# Shaping an antibody interface against LSm8

One leucine in a loop of the U6 snRNA-associated Sm-like protein LSm8 met both chains of the starting antibody Fv. The heavy chain hydrogen-bonded to its backbone, while side chains from heavy and light chains alike rested against it.

Target sequence: MSTALESYIHRTVAIVTSDGRMIVGTLKGFDQAINLILDESHERVFSSSQGVEQVVLGLYIVRGDNVAVIGEIDEETDSALDLGNIRAEPLNSVVH

Starting Fv: VH: QVQLVQSGAEVKKPGSSVKVSCKASGYTFTSYDMHWVRQAPGQGLEWMGIILLRGRKTYYNQRFKGRVTITADESTSTAYMELSSLRSEDTAVYYCARNDFRYLTMDYWGQGTLVTVSS VL: DIVMTQTPLSLSVTPGQPASISCRSSQSFDEELDRMLRHWYLQKPGQSPQLLIYKLSSRASGVPDRFSGSGSGTDFTLKISRVEAEDVGVYYCMQVSFSQYTFGQGTKLEIK

This is the structural model for those sequences.
């Protein structure tokens, strides 16, 4: 686990929180409890009626007890997405 | 113009609870998180906790354990801090402060609420 | 828990003279994160605290250029090149960690 996170340092990651938020940013650091600090981050807000809204978060801490999923963003694929035209239901809260 | 306006001073007896309010204006309430910080007379600043107004999570300074509850009412743009099982050591000025997520700083502060705990 | 130690706790300065306030943290990360997570606040008499320096060395809006911040490792410092009467108050360092926000004990600055 920690080896996988070390390989993500300075990379763009997507975090799904236990309360169902998707937060995208550059991983700057983490600790043993998997608390994360992200830079240049934003939240992606999904809805069934509008495109994905990107809400600027900047320098942002995700506490380890609020982390449900961690994944690396494929920059080429992500940059090709038209977020303004994606429609999806918001995620439900996730309990660890 | 960002403003944080807190409820008035309170006098409480040991063992009771107090709930301090912080009404925000001049910005989108749910876009910023809110800290609570206290200051005992003649003492320094002590961080109590933060409520994440998006995502509905609260994190507390462990020194308060289960005595602090931080909540918010989006419909009134108001954050609350409740401190239970009050002791004389809880006599302090209690501040709310808006989190600037760009830098993780407290950029705007309420005027403070004096809570006096005496028998 | 992080422990933040400020020195001195009290400082009496002749107007026009420099002042220096040091803060030592029980925890450091790396150079970049330490820079991003270390801030200074000033509480003037009778007022709420206000942000003075953010990200170690960046001045908040309206803060005169006689204030500067620096640091490395566990130590960081606030300097005032020429103290003026309006600078009186209590100065607090602050460090963000992954789990908490920690203030130093404060340094009271007075004019003599």
């Amino acid at each position: 686990m920690s080896t996988a996170l070390e390989s993500y340092i300075h990379r763009t990651v997507a975090i799904v929180t236990s309360d169902g938020r998707m937060i995208v940013g550059t991983l700057k650091g983490f600790d043993q409890a998997i608390n994360l600090i992200l830079d240049e981050s934003h939240e992606r807000v999904f809805s069934s009626s509008q495109g994905v809204e990107q809400v600027v978060l900047g320098l942002y801490i995700v506490r380890g007890d609020n982390v449900a999923v961690i994944g690396e963003i494929d920059e080429e694929t992500d940059s090709a997405l038209d977020l303004g035209n994606i429609r999806a239901e918001p995620l439900n809260s996730v309990v660890h | 113009q960002v403003q944080l306006v807190q409820s008035g001073a309170e006098v409480k007896k040991p063992g009771s609870s107090v709930k301090v309010s912080c009404k925000a204006s001049g910005y989108t309430f749910t876009s910023y998180d809110m800290h609570w910080v206290r200051q005992a007379p003649g003492q320094g600043l002590e961080w109590m906790g933060i409520i994440l107004l998006r995502g509905r999570k609260t994190y507390y300074n462990q020194r308060f354990k289960g005595r602090v509850t931080i909540t918010a009412d989006e419909s009134t743009s108001t954050a609350y801090m409740e401190l239970s099982s009050l002791r004389s050591e809880d006599t302090a000025v209690y501040y709310c402060a808006r989190n600037d997520f760009r830098y993780l700083t407290m950029d705007y502060w309420g005027q403070g609420t004096l809570v006096t705990v005496s028998s | 828990d992080i422990v933040m130690t400020q020195t001195p706790l009290s400082l009496s300065v002749t107007p026009g003279q420099p002042a220096s306030i040091s803060c030592r943290s029980s925890q450091s990360f790396d150079e970049e994160l330490d820079r991003m997570l270390r801030h200074w606040y000033l509480q003037k008499p009778g007022q709420s605290p206000q942000l003075l320096i953010y990200k170690l060395s960046s001045r908040a809006s309206g803060v005169p250029d006689r204030f500067s911040g620096s640091g490395s490792g566990t130590d960081f410092t606030l300097k005032i090149s020429r103290v003026e009467a309006e600078d009186v108050g209590v100065y607090y360092c602050m460090q963000v960690s992954f789990s908490q926000y920690t203030f130093g004990q404060g340094t009271k600055l007075e004019i003599k």

That leucine was L59. Target residues carry no prefix, and binder residues are marked H: (heavy) or L: (light), numbered sequentially along each chain. All structures and binding effects were computed, and none was tested by experiment. Each variant was made from, and compared with, the current lead, initially the starting Fv.

## CDR-H2 and the light-chain loops

The first variant combined L to A at position H:52 with F to L at position L:98. H:L52 had only grazed Y60, whereas L:F98 had covered G29, F30, D31, N35, L36 and I37 and made a backbone hydrogen bond to R63. Predicted binding held steady, and the lead was unchanged. Alanine remained peripheral, while leucine still reached F30, D31, N35 and I37, perhaps enough of the patch to stand in for the ring.

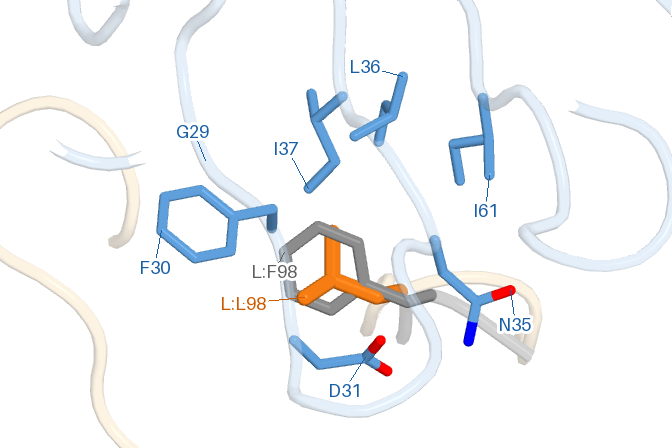
F to L at position L:98 near F30, N35 and I37, with the old side chain gray, the new one orange and target residues blue. In every panel, a dashed line is a polar contact in that particular model; some don't hold up in repeat predictions, and the text doesn't count them.

R to I at position H:54 was paired with F to D at position L:98. The arginine had formed a salt bridge with E43 and a backbone hydrogen bond to R21; the phenylalanine had covered the I37 patch. This was likely a poorer binder than the current lead, and it could not be placed reliably on the target. Losing an ion pair and burying a carboxylate were both plausible costs.

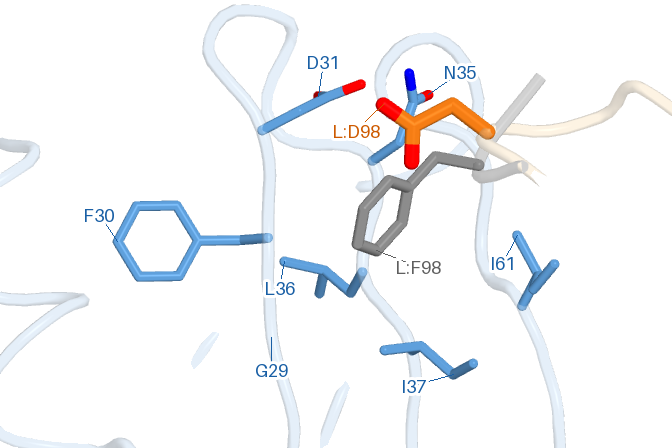
F to D at position L:98, overlaid on the earlier pose beside F30, D31 and I37.

Another variant joined L to E at position H:52, on the fringe of Y60, with E to Y at position L:32, which had formed a salt bridge with K28. Its predicted affinity exceeded that of the current lead, and both changes were carried forward. H:E52 formed a salt bridge with R21, while L:Y32 lay against K28 and hydrogen-bonded to D39. Either set of contacts could have supplied the gain.

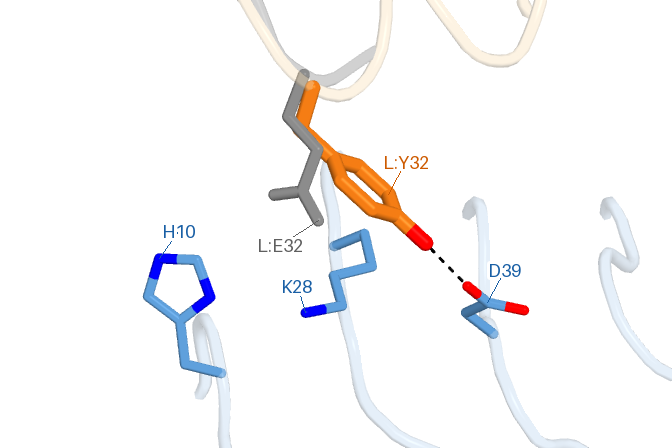
E to Y at position L:32, with H10, K28 and D39.

Y to E at position L:32 then removed that tyrosine from K28 and D39, alongside S to T at position L:99, where serine had brushed N35 and R63. The pair was classed as affinity-enhancing in the prediction and became the current lead. L:E32 regained its salt bridge, L:T99 made a backbone hydrogen bond to R63, and L:M36 settled against D39. The branched threonine may have steadied its loop, although its contribution was not isolated.

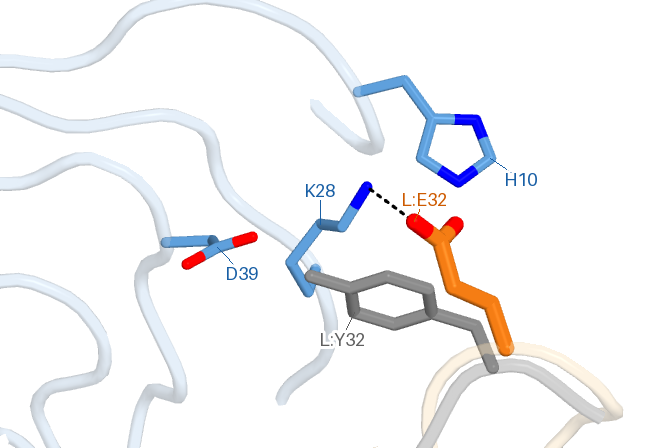
Y to E at position L:32, beside H10, K28 and D39.

## The contacts with E43 and D39

R to K at position H:54 altered the salt-bridge partner of E43 while conserving its charge. With lysine in place, the modeled binder appeared to underperform the current lead. The pose shifted, leaving lysine loosely near E6, S7, I9 and H10. The H:E52 bridge to R21, the H:F101 backbone bond to L59 and the L:F98 contact with L36 all disappeared. Charge alone seemed unable to replace arginine's reach and broad hydrogen-bonding group.

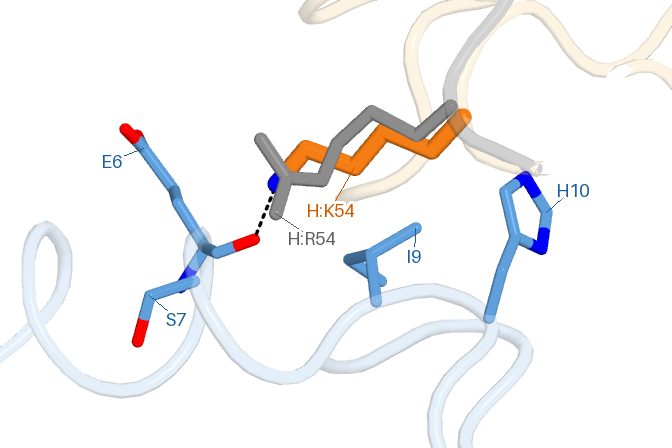
R to K at position H:54 near E6, S7, I9 and H10, with the old binder overlaid on the new pose.

R to H at position H:54 exchanged the same E43 partner for a ring. Predicted binding deteriorated. Histidine hydrogen-bonded to E43 and leaned on V55, but a shorter, mostly neutral side chain probably offered the carboxylate less attraction.

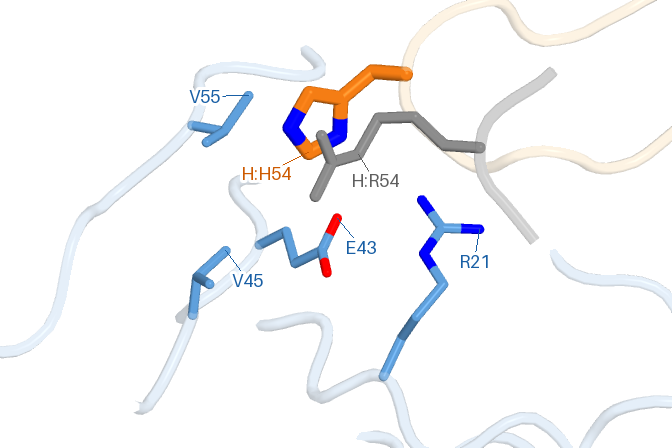
R to H at position H:54, with R21, E43 and V55.

M to W at position L:36 replaced a side chain lying against D39 and L59. The result was predicted to be a far poorer binder than the current lead, and no dependable binding arrangement emerged. A flexible methionine presumably fitted a space that could not accept a rigid indole.

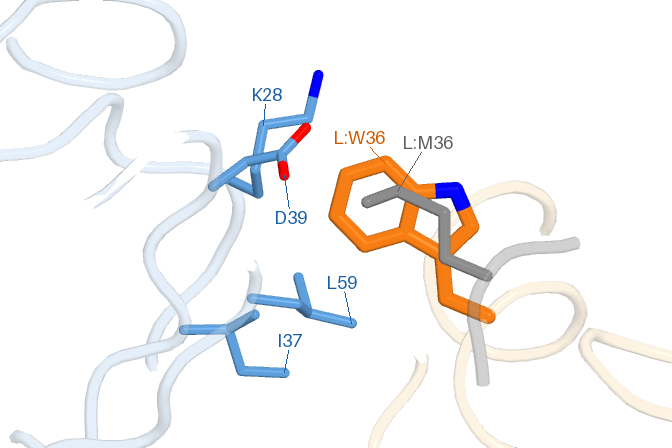
M to W at position L:36, among K28, I37, D39 and L59.

R to G at position H:54 removed the side chain paired with E43, and Y to H at position H:103 altered one that had skimmed L59. Computed affinity trailed that of the current lead. Neither new residue kept a stable target contact. Loss of the arginine was a reasonable suspect, given the single changes at H:54, but H:103 could also have contributed.

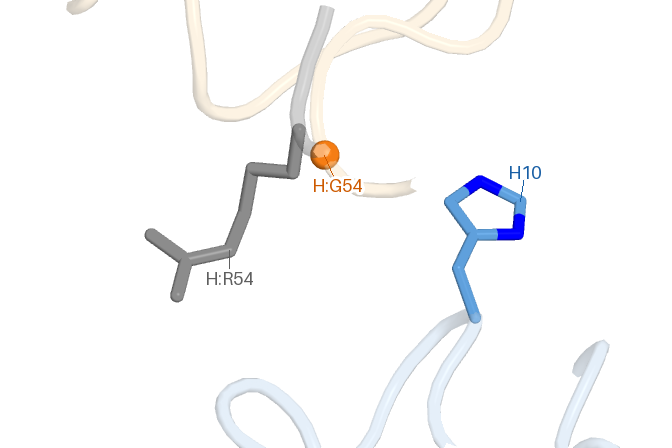
R to G at position H:54 near H10, with the old binder overlaid on the new pose.

## Around L59 and I61

L to I at position H:104 moved a branch point in the side chain resting on L59 and I61. The change was predicted to be affinity-neutral and was not retained. Isoleucine kept both contacts, consistent with a site suited to an aliphatic group of that volume.

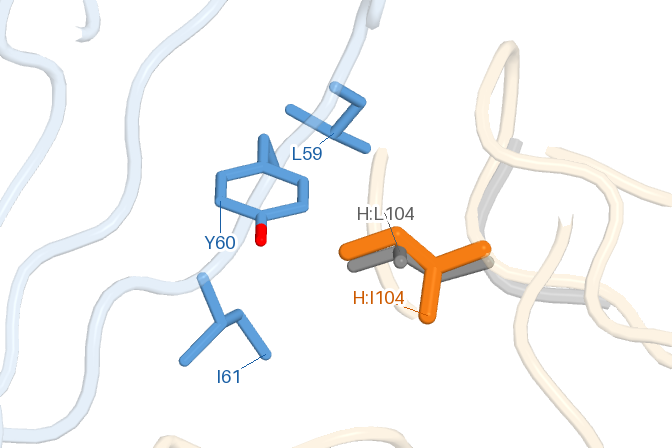
L to I at position H:104, with L59, Y60 and I61.

V to I at position L:96 lengthened a residue that had scarcely reached I61. In the model, the binder appeared to match the current lead, so valine stayed. Isoleucine made the same marginal contact, suggesting that its extra carbon buried little new surface.

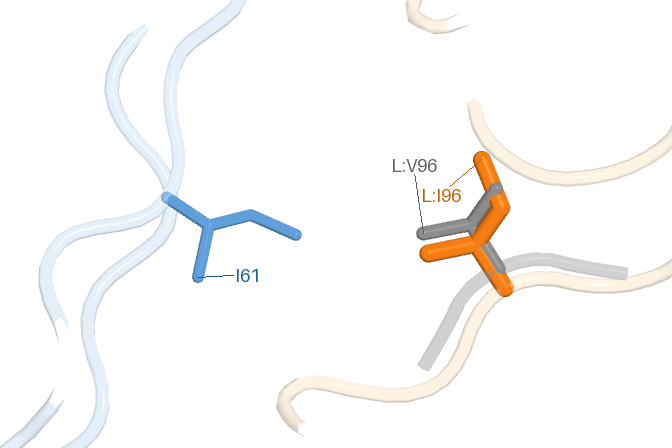
V to I at position L:96, beside I61.

L to F at position H:104 put an aromatic ring where leucine had met L59 and I61. Predicted binding deteriorated sharply, and the complex could not be modeled with confidence. Since isoleucine had been tolerated, the likely problem was the size and flat shape of the ring.

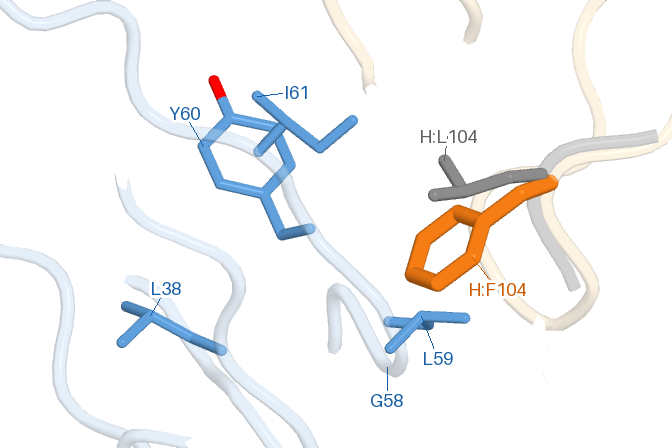
L to F at position H:104, overlaid on the earlier pose near L59, Y60 and I61.

E to W at position L:32 replaced the glutamate that had lain along K28 and paired with its charge. The variant was likely on par with the current lead and was not adopted. Tryptophan spread across K28, D39 and L59, but L:L33 lost contact with K28 and L:M36 with D39. New packing apparently balanced the loss of these contacts and the salt bridge.

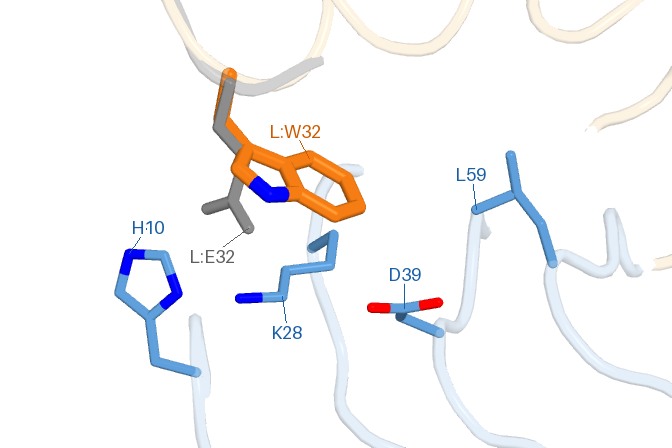
E to W at position L:32, with K28, D39 and L59.

## The surfaces around R21 and F30

One variant combined E to W at position H:52, R to I at position H:102 and F to H at position L:98. The old residues had, respectively, paired with R21, grazed L57 and L59, and covered the I37 patch while bonding to R63. The prediction classed the set as affinity-reducing. The Fv adopted a different pose, with H:W52 on H10, H:I102 on F30, and L:H98 against E40 and hydrogen-bonded to D39. No single change could be blamed for the rearrangement.

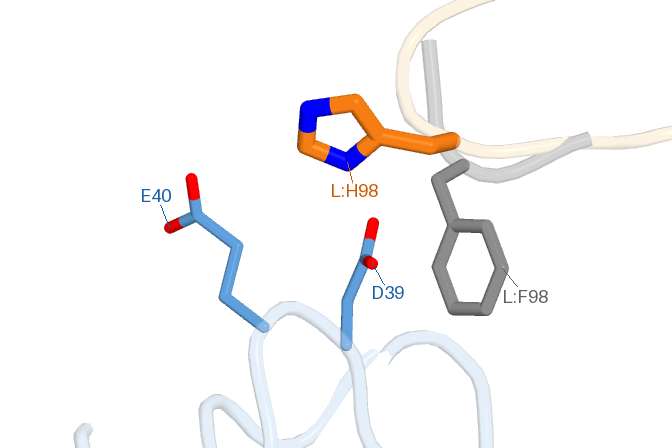
F to H at position L:98 near D39 and E40, with the old binder overlaid on the new pose.

G to W at position H:55 added a large side chain where glycine had hardly touched D19 and R21. With tryptophan in place, the binder was predicted to outbind the current lead, which it replaced. The indole lay against R21, E43 and L57 and hydrogen-bonded to E43. Filling vacant space probably outweighed any repulsion from H:K57, now close to R21.

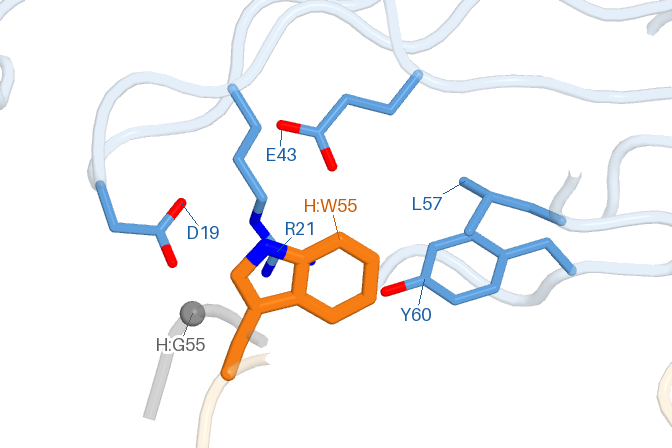
G to W at position H:55, with R21, E43 and L57.

R to Y at position H:54 came with W to R at position H:55. The arginine had bridged to E43 and touched V55, and the tryptophan had covered R21, E43 and L57. Modeled binding weakened relative to the current lead. H:Y54 kept V55 and hydrogen-bonded to E53, while H:R55 took over the E43 bridge but lay against the like-charged R21. That repulsion may have added to the loss of packing on L57 and of the H:K57 packing on D19.

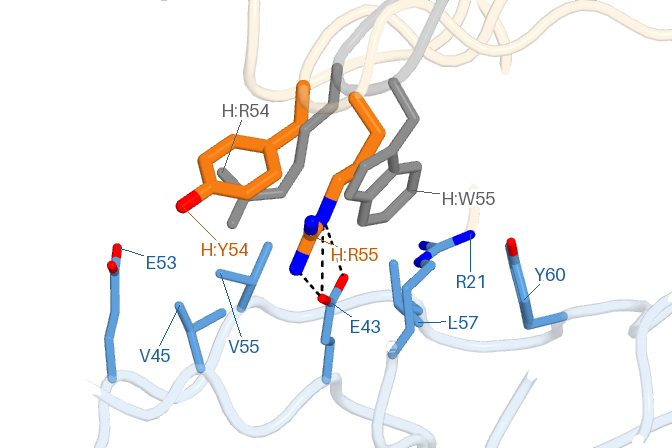
R to Y at position H:54 and W to R at position H:55, with R21, E43, E53 and V55.

F to W at position H:101 was combined with F to Y at position L:98. The former phenylalanine had rested on L57 and bonded to the L59 backbone; the latter had occupied the I37 patch. Expected binding was on par with the current lead, and both phenylalanines stayed. H:W101 kept the backbone bond and extended to V56 and G58, while L:Y98 added a hydrogen bond to the F30 backbone and a backbone bond to R63. The contacts did not explain the absence of a gain.

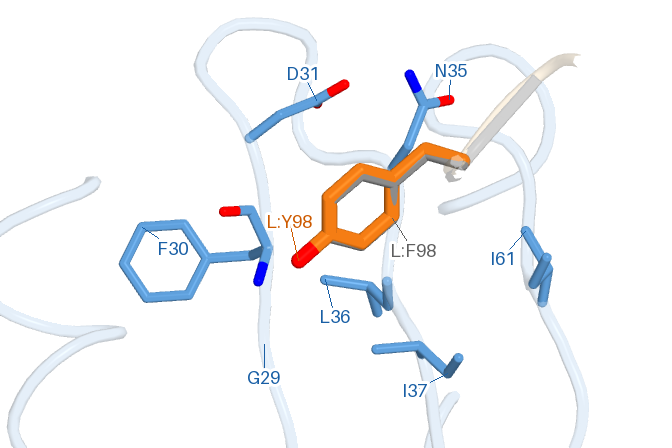
F to Y at position L:98, with F30, N35 and I37.

W to Y at position H:55, K to R at position H:57 and D to S at position L:30 were made together. H:W55 had covered R21, E43 and L57, H:K57 had paired with D19 beside R21, and L:D30 had brushed K28. Predicted affinity exceeded that of the current lead, and all three changes were kept. Tyrosine preserved the tryptophan's contacts, arginine retained the D19 bridge and reached N66, and serine made no lasting contact. Elsewhere, L:E32 gained a hydrogen bond to H10 and H:E52 lost its bridge to R21. The gain could be assigned only to the combination.

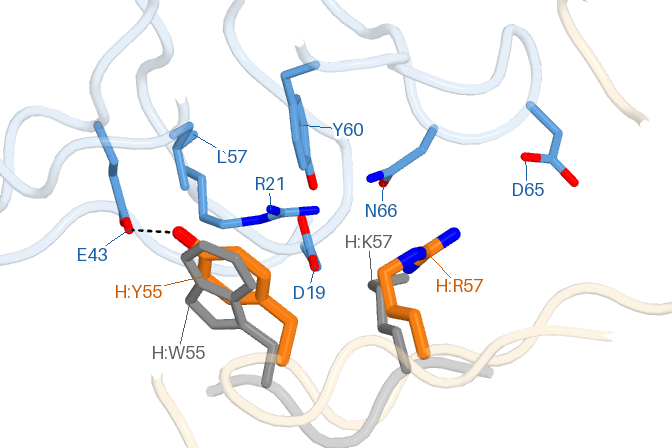
W to Y at position H:55 and K to R at position H:57, with D19, R21, E43 and N66.

## The assembled interface

This variant was the best overall, with a confidently modeled interface and far better predicted binding than the start. It differed from the starting Fv by H:E52, H:Y55, H:R57, L:S30 and L:T99.

Final Fv: VH: QVQLVQSGAEVKKPGSSVKVSCKASGYTFTSYDMHWVRQAPGQGLEWMGIIELRYRRTYYNQRFKGRVTITADESTSTAYMELSSLRSEDTAVYYCARNDFRYLTMDYWGQGTLVTVSS VL: DIVMTQTPLSLSVTPGQPASISCRSSQSFSEELDRMLRHWYLQKPGQSPQLLIYKLSSRASGVPDRFSGSGSGTDFTLKISRVEAEDVGVYYCMQVSFTQYTFGQGTKLEIK

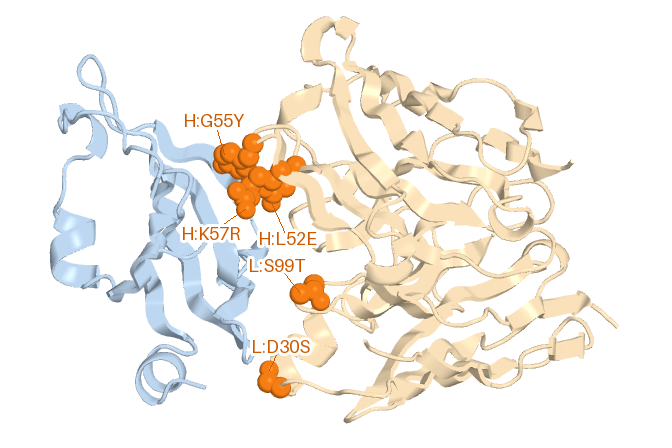
The whole final complex, with the target pale blue, the binder pale orange and side chains that differ from the start as orange spheres.

The predictions favored a closely fitted hydrophobic center: an aromatic residue at H:101 with its backbone bonded to L59, leucine or isoleucine at H:104, and methionine at L:36. Phenylalanine suited L:98, where leucine and tyrosine were also tolerated in paired changes. H:Y59 on R63 and L:L33 on K28 and I37 supplied further packing but were never varied.

Around that center, they favored a hydrogen-bonding aromatic at H:55, the only position where a lone change improved predicted binding. Arginine was preferred at H:54, although the final model showed it against V55 without the E43 bridge. The best design also placed a basic residue at H:57 by D19, glutamate at H:52 by Y60 and threonine at L:99 by R63, while L:32 had accepted either glutamate or tryptophan beside K28.

The predictions argued most strongly against bulky rings at H:104 and L:36. They also disfavored replacing H:R54, even with lysine, and, less certainly because other changes accompanied them, aspartate or histidine at L:98 and arginine at H:55.